Engineer: The target is a Bifidobacterium plasmid replication protein: MRDMTHQRKATNEKGRYWAGLIYPDSCPDDWKDRMKISGLEILVSPVHDQDIADIATGELKKPHRHVIAMWANTTTRQNAERFFEQFGGPKMILRLENPRGMARYLIHMDDPDKAPYSPEDVLEFNGADWKKNRTG

The starting design is a 78-residue minibinder: EIDVDLAPYVDTFSADALRPIIAEQKKERRKVKRQLREAGRNGRLRRLLRKALRKVQRLLRRAQRRLRKLEREERRRQ

Co-folded model of the target and the binder:
């Protein structure tokens, strides 16, 4: 029997901007080359290795990088998932309406309660322009 | 899963992104409320947890409001 509960959730999932995570300890060693070869404009955060997972215990989150991949035209969730799958991170990726908020989050730019990261450590691939995207 | 303090940035996310974010933040709210009940007389911990609870609650209000707006727009197009 088909599951009909997907109707309201199954909107047309096309978009230009998609956010995901990669984990340094499990991504391919050549991940930077793969991003270059893709031809996509991509922004990658510094490694976030000081983020708090649990305030009560002080436990840190697993080290990770935030990734924003930007297609010149829209793409589907399935195609974006295929791109992110090669890096071995979490299956969940997020469709963005615009990159501004996520670009600022790459270094916790507006969040004084979280670990700050250096703007110089943001990586840009294939002409991505972090300074332009964070101002939107 | 992406762990972002979303309150300043809810406009960046699609409706499809907001739904799992809201679900995760509801779980975080339950966790923080439980930790507050268990904190006893640890004043410093209680202050940190109250601050965290206010952030989660602010984020949920903004994200849910944004999601409702996007859902209304979807219905109008259909």
């Amino acid at each position: 029997m088909r599951d009909m509960t997907h109707q309201r959730k199954a909107t047309n999932e096309k978009g230009r901007y998609w956010a995901g995570l990669i984990y340094p300890d499990s991504c391919p060693d050549d991940w930077k080359d793969r991003m270059k070869i893709s031809g996509l404009e991509i922004l990658v955060s510094p490694v976030h290795d000081q983020d708090i997972a649990d305030i009560a215990t002080g436990e840190l989150k697993k080290p990770h990088r935030h990734v924003i991949a930007m297609w010149a035209n829209t793409t589907t969730r399935q195609n974006a998932e295929r791109f992110f799958e090669q890096f071995g991170g979490p299956k969940m990726i997020l469709r963005l309406e615009n990159p501004r908020g996520m670009a600022r989050y790459l270094i916790h730019m507006d969040d004084p309660d979280k670990a700050p990261y250096s703007p110089e450590d943001v990586l840009e691939f294939n002409g991505a322009d972090w300074k332009k995207n964070r101002t939107g | 899963e992406i762990d972002v303090d979303l309150a300043p940035y809810v406009d960046t996310f699609s409706a499809d992104a907001l739904r799992p974010i809201i679900a995760e933040q509801k779980k975080e709210r339950r966790k923080v409320k439980r930790q507050l009940r268990e904190a006893g007389r640890n004043g410093r911990l209680r202050r940190l947890l109250r601050k965290a609870l206010r952030k989660v609650q602010r984020l949920l209000r903004r994200a849910q409001r944004r999601l409702r707006k996007l859902e209304r727009e979807e219905r109008r197009r259909q």

Where does it sit?

Analyst: Along the target's Met92–Asn98 loop and the following helix, reaching Asp110–Lys114 and Asp54–Ala56. All structures and binding effects here are computed, not measured. Changes name binder positions, and the residues they touch are the target's. Each step is compared with the reference, the best design so far.

Engineer: Ser14 hydrogen-bonds to Arg95's backbone. Could S14D boost binding?

Analyst: No, predicted binding falls sharply. Asp14 forms a salt bridge with Arg95 but loses the backbone bonds and sits near the target's Glu13. Charge pairing apparently cannot replace those bonds.

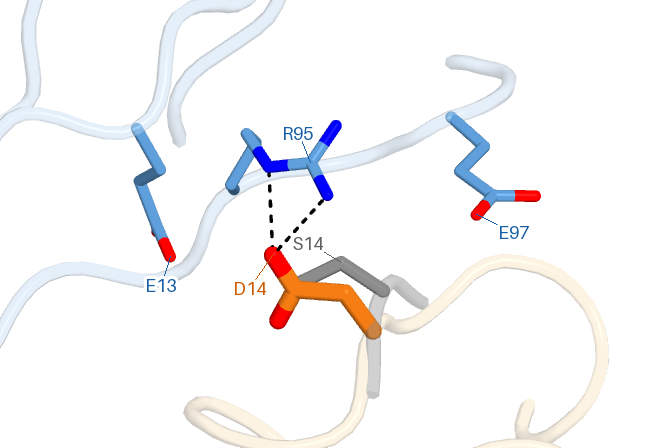
S14D, with the old side chain gray, the new orange, and target Glu13, Arg95 and Glu97 blue. These views use one predicted model apiece and draw its polar contacts as dashes; only those that persist from model to model count as bonds in the text.

Engineer: Glu1 grazes Leu21, Tyr9 lies against Gly101, Arg104 and Asp110, and Leu48 meets Ile55. Assuming E1N/Y9F/L48N, does binding drop?

Analyst: No, it's predicted to stay level. The binder shifts, putting Phe9 against Leu94 and Leu96. New hydrophobic contact may offset Thr12's lost hydrogen bonds. The reference stays.

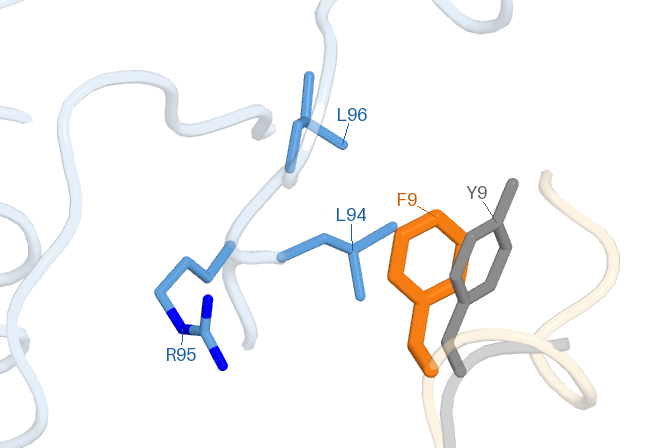
Y9F near target Leu94 and Leu96, with the old binder overlaid on the new pose.

Engineer: Asp16 hydrogen-bonds to Thr11 and touches Glu13. Is binding better or worse after D16E?

Analyst: Better, in the prediction, making this the reference. Glu16 trades the Thr11 bond for an Arg95 salt bridge, perhaps compensating for the nearby acid.

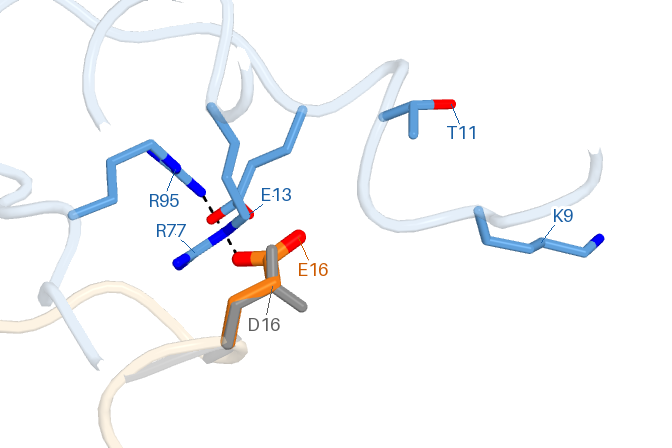
D16E beside target Thr11, Glu13 and Arg95.

Engineer: Asp5 pairs with Lys114, Ser14 with Arg95, and Leu49 touches Ile55. Is D5E/S14A/L49I an upgrade?

Analyst: No, a predicted downgrade. Glu5 keeps its salt bridge, but Ile49 leaves Ile55, and Ala14 lacks the hydroxyl that bonded to Arg95's backbone. Either loss could contribute.

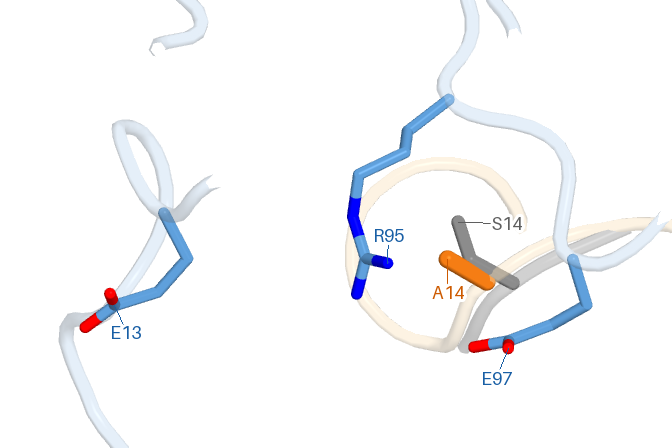
S14A beside target Arg95 and Glu97.

Engineer: Tyr9 bonds to Asp110, Thr12 to Glu97 and Asn98, and Glu16 pairs with Arg95. Could Y9N/T12W/E16K strengthen binding?

Analyst: No, it is expected to weaken greatly. Trp12 finds contacts along Asn98–Gly101, but Asn9 loses Asp110 and Lys16 cannot pair with arginine. Added bulk seemingly fails to cover the lost polar bonds.

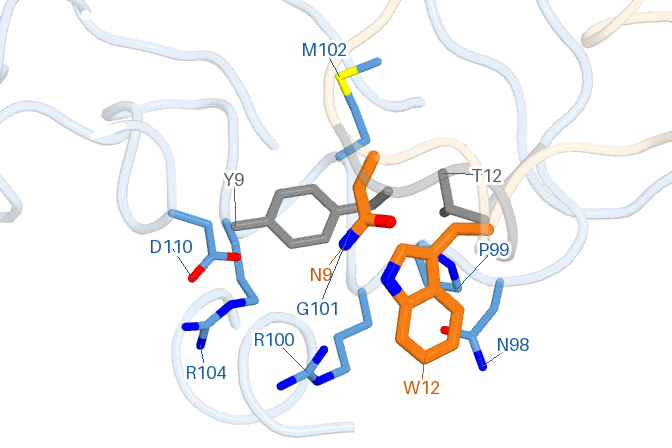
T12W and Y9N near target Asn98, Gly101 and Asp110.

Engineer: Pro8 has no steady partner, Phe13 rests on Leu94 and Leu96, and Glu16 pairs with Arg95. With P8I/F13Y/E16D, does binding drop?

Analyst: No, it's predicted to rise, and this becomes the reference. Ile8 reaches Asp110 and Asp111, Tyr13 covers Leu96 and Met102, and Asp16 keeps the salt bridge. Asp3 also gains bonds to Tyr105 and Lys114. The broader contact may explain it, though no change is isolated.

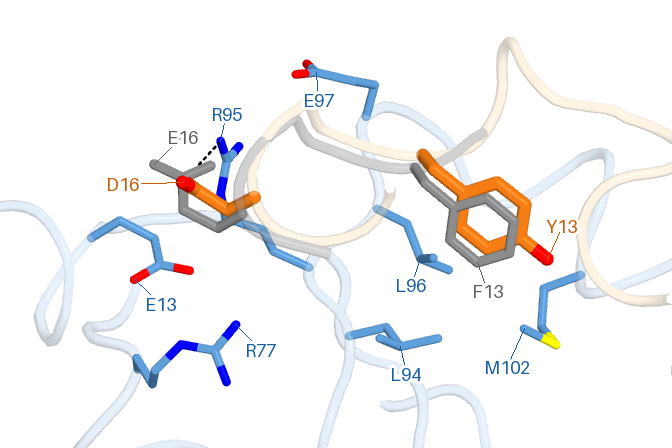
F13Y and E16D near target Arg95, Leu96 and Met102.

Engineer: Tyr13 covers Leu96 and Met102, Ile21 brushes Leu94, and Leu49 meets Ile55. Better or worse after Y13E/I21V/L49A?

Analyst: Much worse, apparently, with no reliable modelled placement. A charge on that hydrophobic patch is a plausible cause, alongside two trimmed side chains.

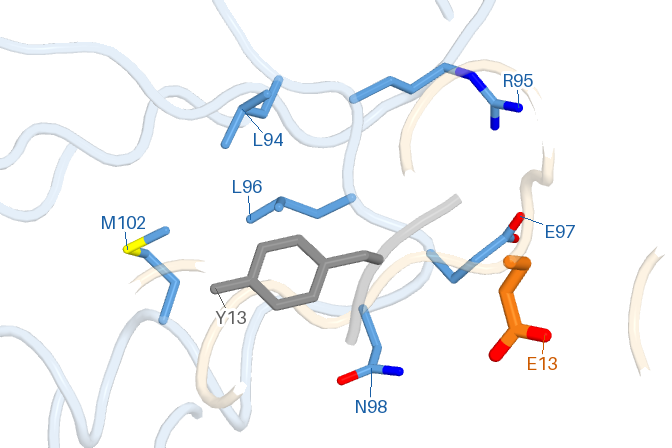
Y13E overlaid on the earlier pose, near target Leu96 and Met102.

Engineer: Thr12 bonds to Glu97, Asn98 and Gly101, Pro20 touches Met92, and Leu49 touches Ile55. Is T12K/P20T/L49V an upgrade?

Analyst: No, a large predicted downgrade, and the binder's position becomes uncertain. Lysine may fit poorly where threonine made short-range hydrogen bonds, but the other changes could matter too.

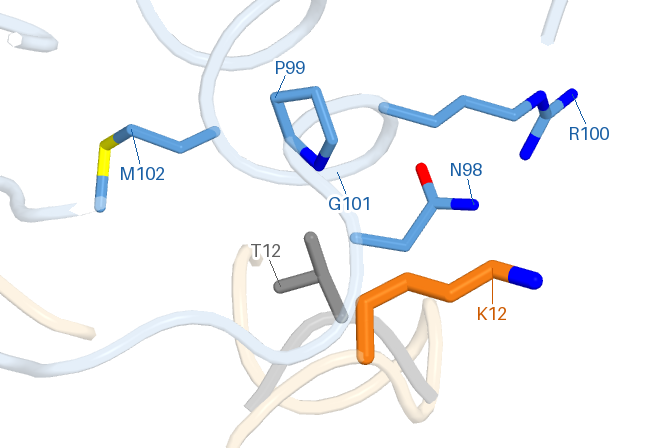
T12K near target Asn98 and Gly101.

Engineer: Asp11's backbone bonds to Asn98, Ala17 touches Leu94, and Lys55 pairs with Asp111 and Asp113. Could D11T/A17M/K55R improve binding?

Analyst: No, predicted binding drops steeply. Met17 adds Met92, but the binder moves, Thr11 loses Asn98, and Arg55 keeps only Asp113. The larger residue at 17 may displace it.

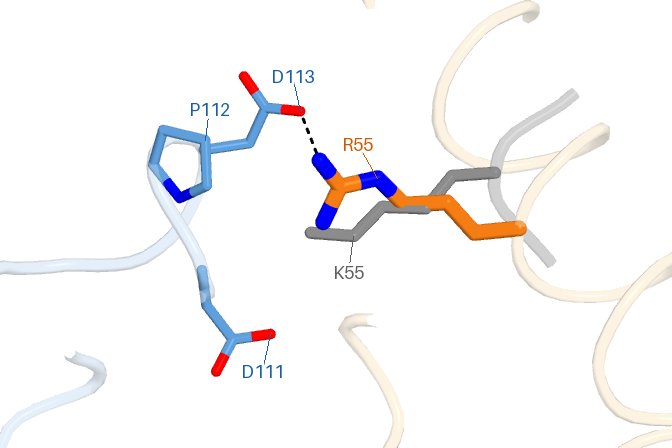
K55R beside target Asp111 and Asp113.

Engineer: Tyr13 sits on Leu96 and Met102, Ala17 on Leu94, and Lys51 pairs with Asp113. Assuming Y13L/A17I/K51M, does binding fall?

Analyst: Yes, it's predicted to fall heavily. In a shifted pose, Leu13 and Met51 have no lasting partners and Ile17 moves to Met92. Leucine may be a poor substitute for a broad ring.

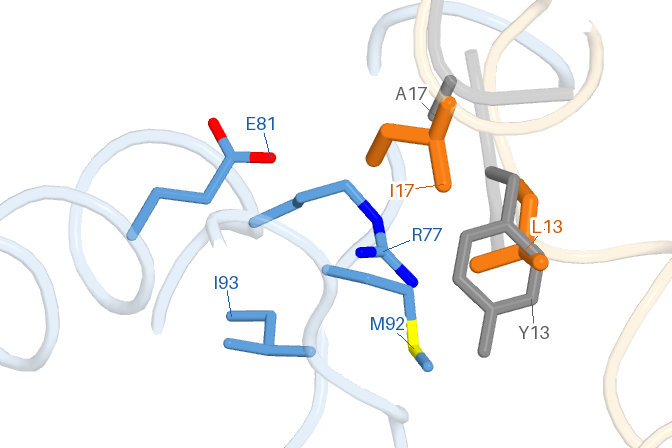
Y13L and A17I near target Met92 and Ile93, with the old binder overlaid on the new pose.

Engineer: Val4 has no steady partner, Ile8 touches Asp110 and Asp111, and Tyr13 covers Leu96 and Met102. Better or worse after V4P/I8Q/Y13F?

Analyst: Better, as modelled, so this is the new reference. Gln8 hydrogen-bonds to Asp111, and Phe13 spans Leu94, Leu96 and Met102. Each plausibly suits its surroundings, polar for glutamine and greasy for phenylalanine. Pro4 makes no steady contact but might stiffen the first helix.

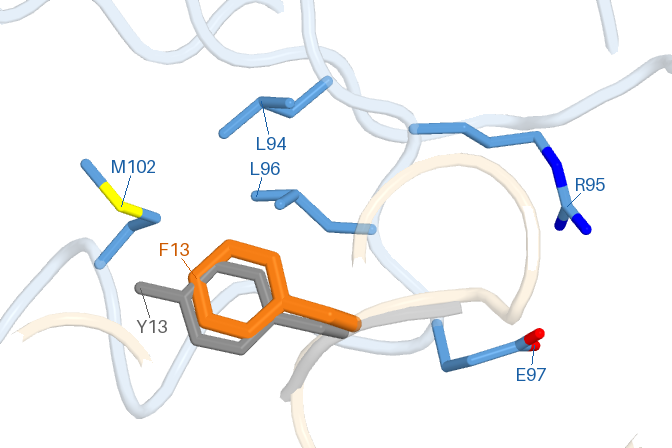
Y13F against target Leu94, Leu96 and Met102.

Engineer: Leu6 touches Met102 and Tyr105, Thr12 nestles against Leu96 and Gly101, and Gln35 bonds to Asp54. Is L6M/T12S/Q35E an upgrade?

Analyst: No, a major predicted downgrade. Met6 loses its partners, Ser12 loses Leu96 and Gly101, and Glu35 puts acid beside acid. Looser packing and repulsion probably combine.

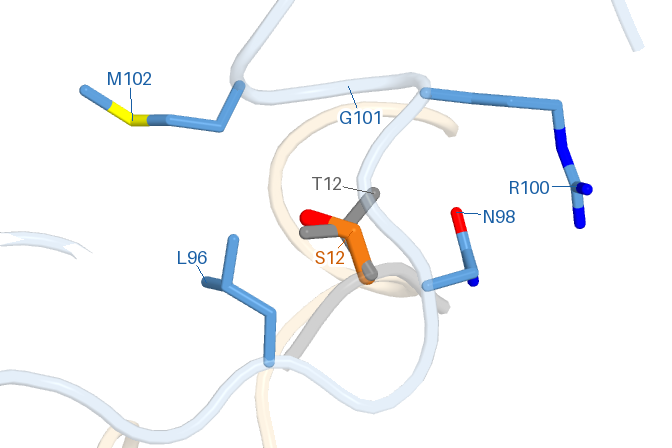
T12S near target Leu96, Asn98 and Gly101.

Engineer: Phe13 covers the Leu96 patch, Arg19 has no steady partner, and Leu45 touches Ala56. Could F13H/R19Y/L45M boost binding?

Analyst: No, it is predicted to reduce binding. Tyr19 gains a bond to Gln7 and Met45 keeps Ala56, but His13 only skims the loop. Its smaller, polar ring probably suits that patch less.

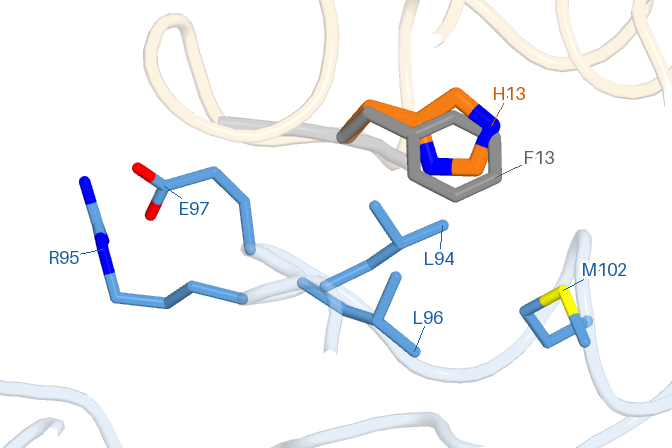
F13H near target Leu94, Leu96 and Met102.

Engineer: Ile2 touches Met92, Ala17 touches Leu94, and Glu74 has no steady partner. With I2V/A17L/E74V, does binding drop?

Analyst: Yes, the predicted drop is large. Val2 adds Leu94, but Leu17 leaves it, the binder shifts, and Tyr9 loses Arg104 and Asp110. Crowding at 17 is again a suspect.

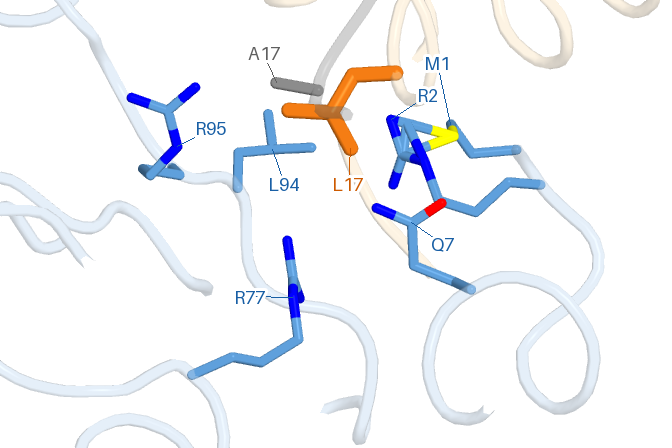
A17L near target Arg77, Leu94 and Arg95.

Engineer: Glu1 grazes Leu21, Ala17 touches Leu94, and Leu49 now lacks a steady partner. Better or worse after E1L/A17L/L49K?

Analyst: Far worse, by prediction, with no trustworthy pose to inspect. Every enlargement at 17 accompanies a large loss, though always alongside other changes.

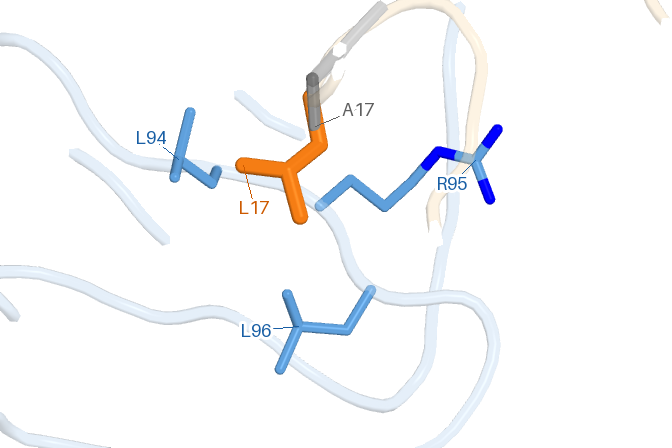
A17L overlaid on the earlier pose, near target Leu94 and Arg95.

Engineer: Glu1 brushes Leu21, Ser14 bonds to Arg95's backbone, and Lys31 pairs with Asp54. Is E1V/S14Y/K31Y an upgrade?

Analyst: No, a severe predicted downgrade, without a dependable placement. Tyrosine probably cannot reproduce serine's close backbone bond, and removing Lys31's charge may add to the cost.

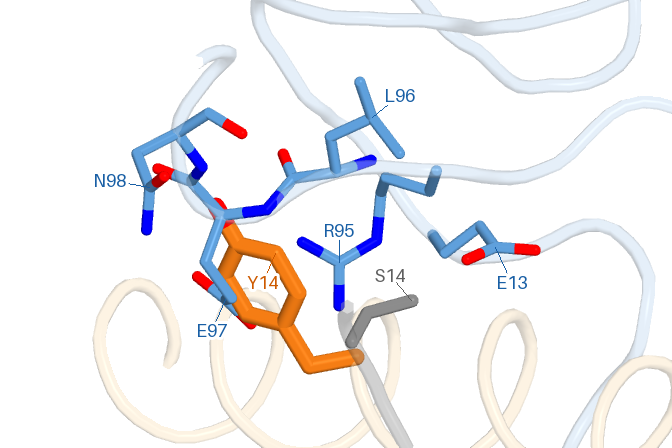
S14Y overlaid on the earlier pose, near target Arg95 and Glu97.

Engineer: Which design comes out best?

Analyst: The reference made by V4P/I8Q/Y13F: EIDPDLAQYVDTFSADALRPIIAEQKKERRKVKRQLREAGRNGRLRRLLRKALRKVQRLLRRAQRRLRKLEREERRRQ

Positions 13 and 16 are back to their starting residues, so the net change is just V4P/P8Q. Its modelled interface is confident, and its predicted binding is far better than the start's.

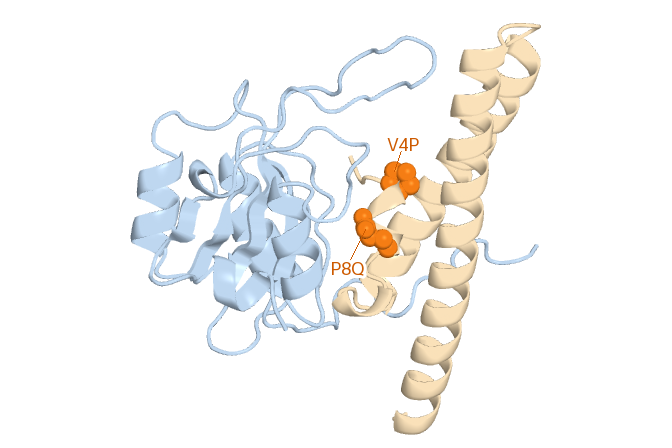
The final complex, target pale blue and binder pale orange, with side chains that differ from the start as orange spheres.

Engineer: What does this target want from a binder?

Analyst: The predictions favor a snug fit along its Leu94–Asn98 loop. On the binder, that means threonine at 12 and serine at 14 for hydrogen bonds, phenylalanine or tyrosine at 13 for the hydrophobic patch, and little alanine at 17. Either acid works at 16. Around this core, they favor Pro4 with Gln8, Leu6 against Met102, Tyr9 against Asp110, acids at 3 and 5 facing Lys114, and Lys31 and Gln35 facing Asp54.

They disfavor replacing Thr12 or Ser14, a polar or aliphatic substitute for the ring at 13, bulk at 17, and an acid facing Asp54. Most of these lessons come from grouped changes, and the direct evidence is firmest for keeping Ser14.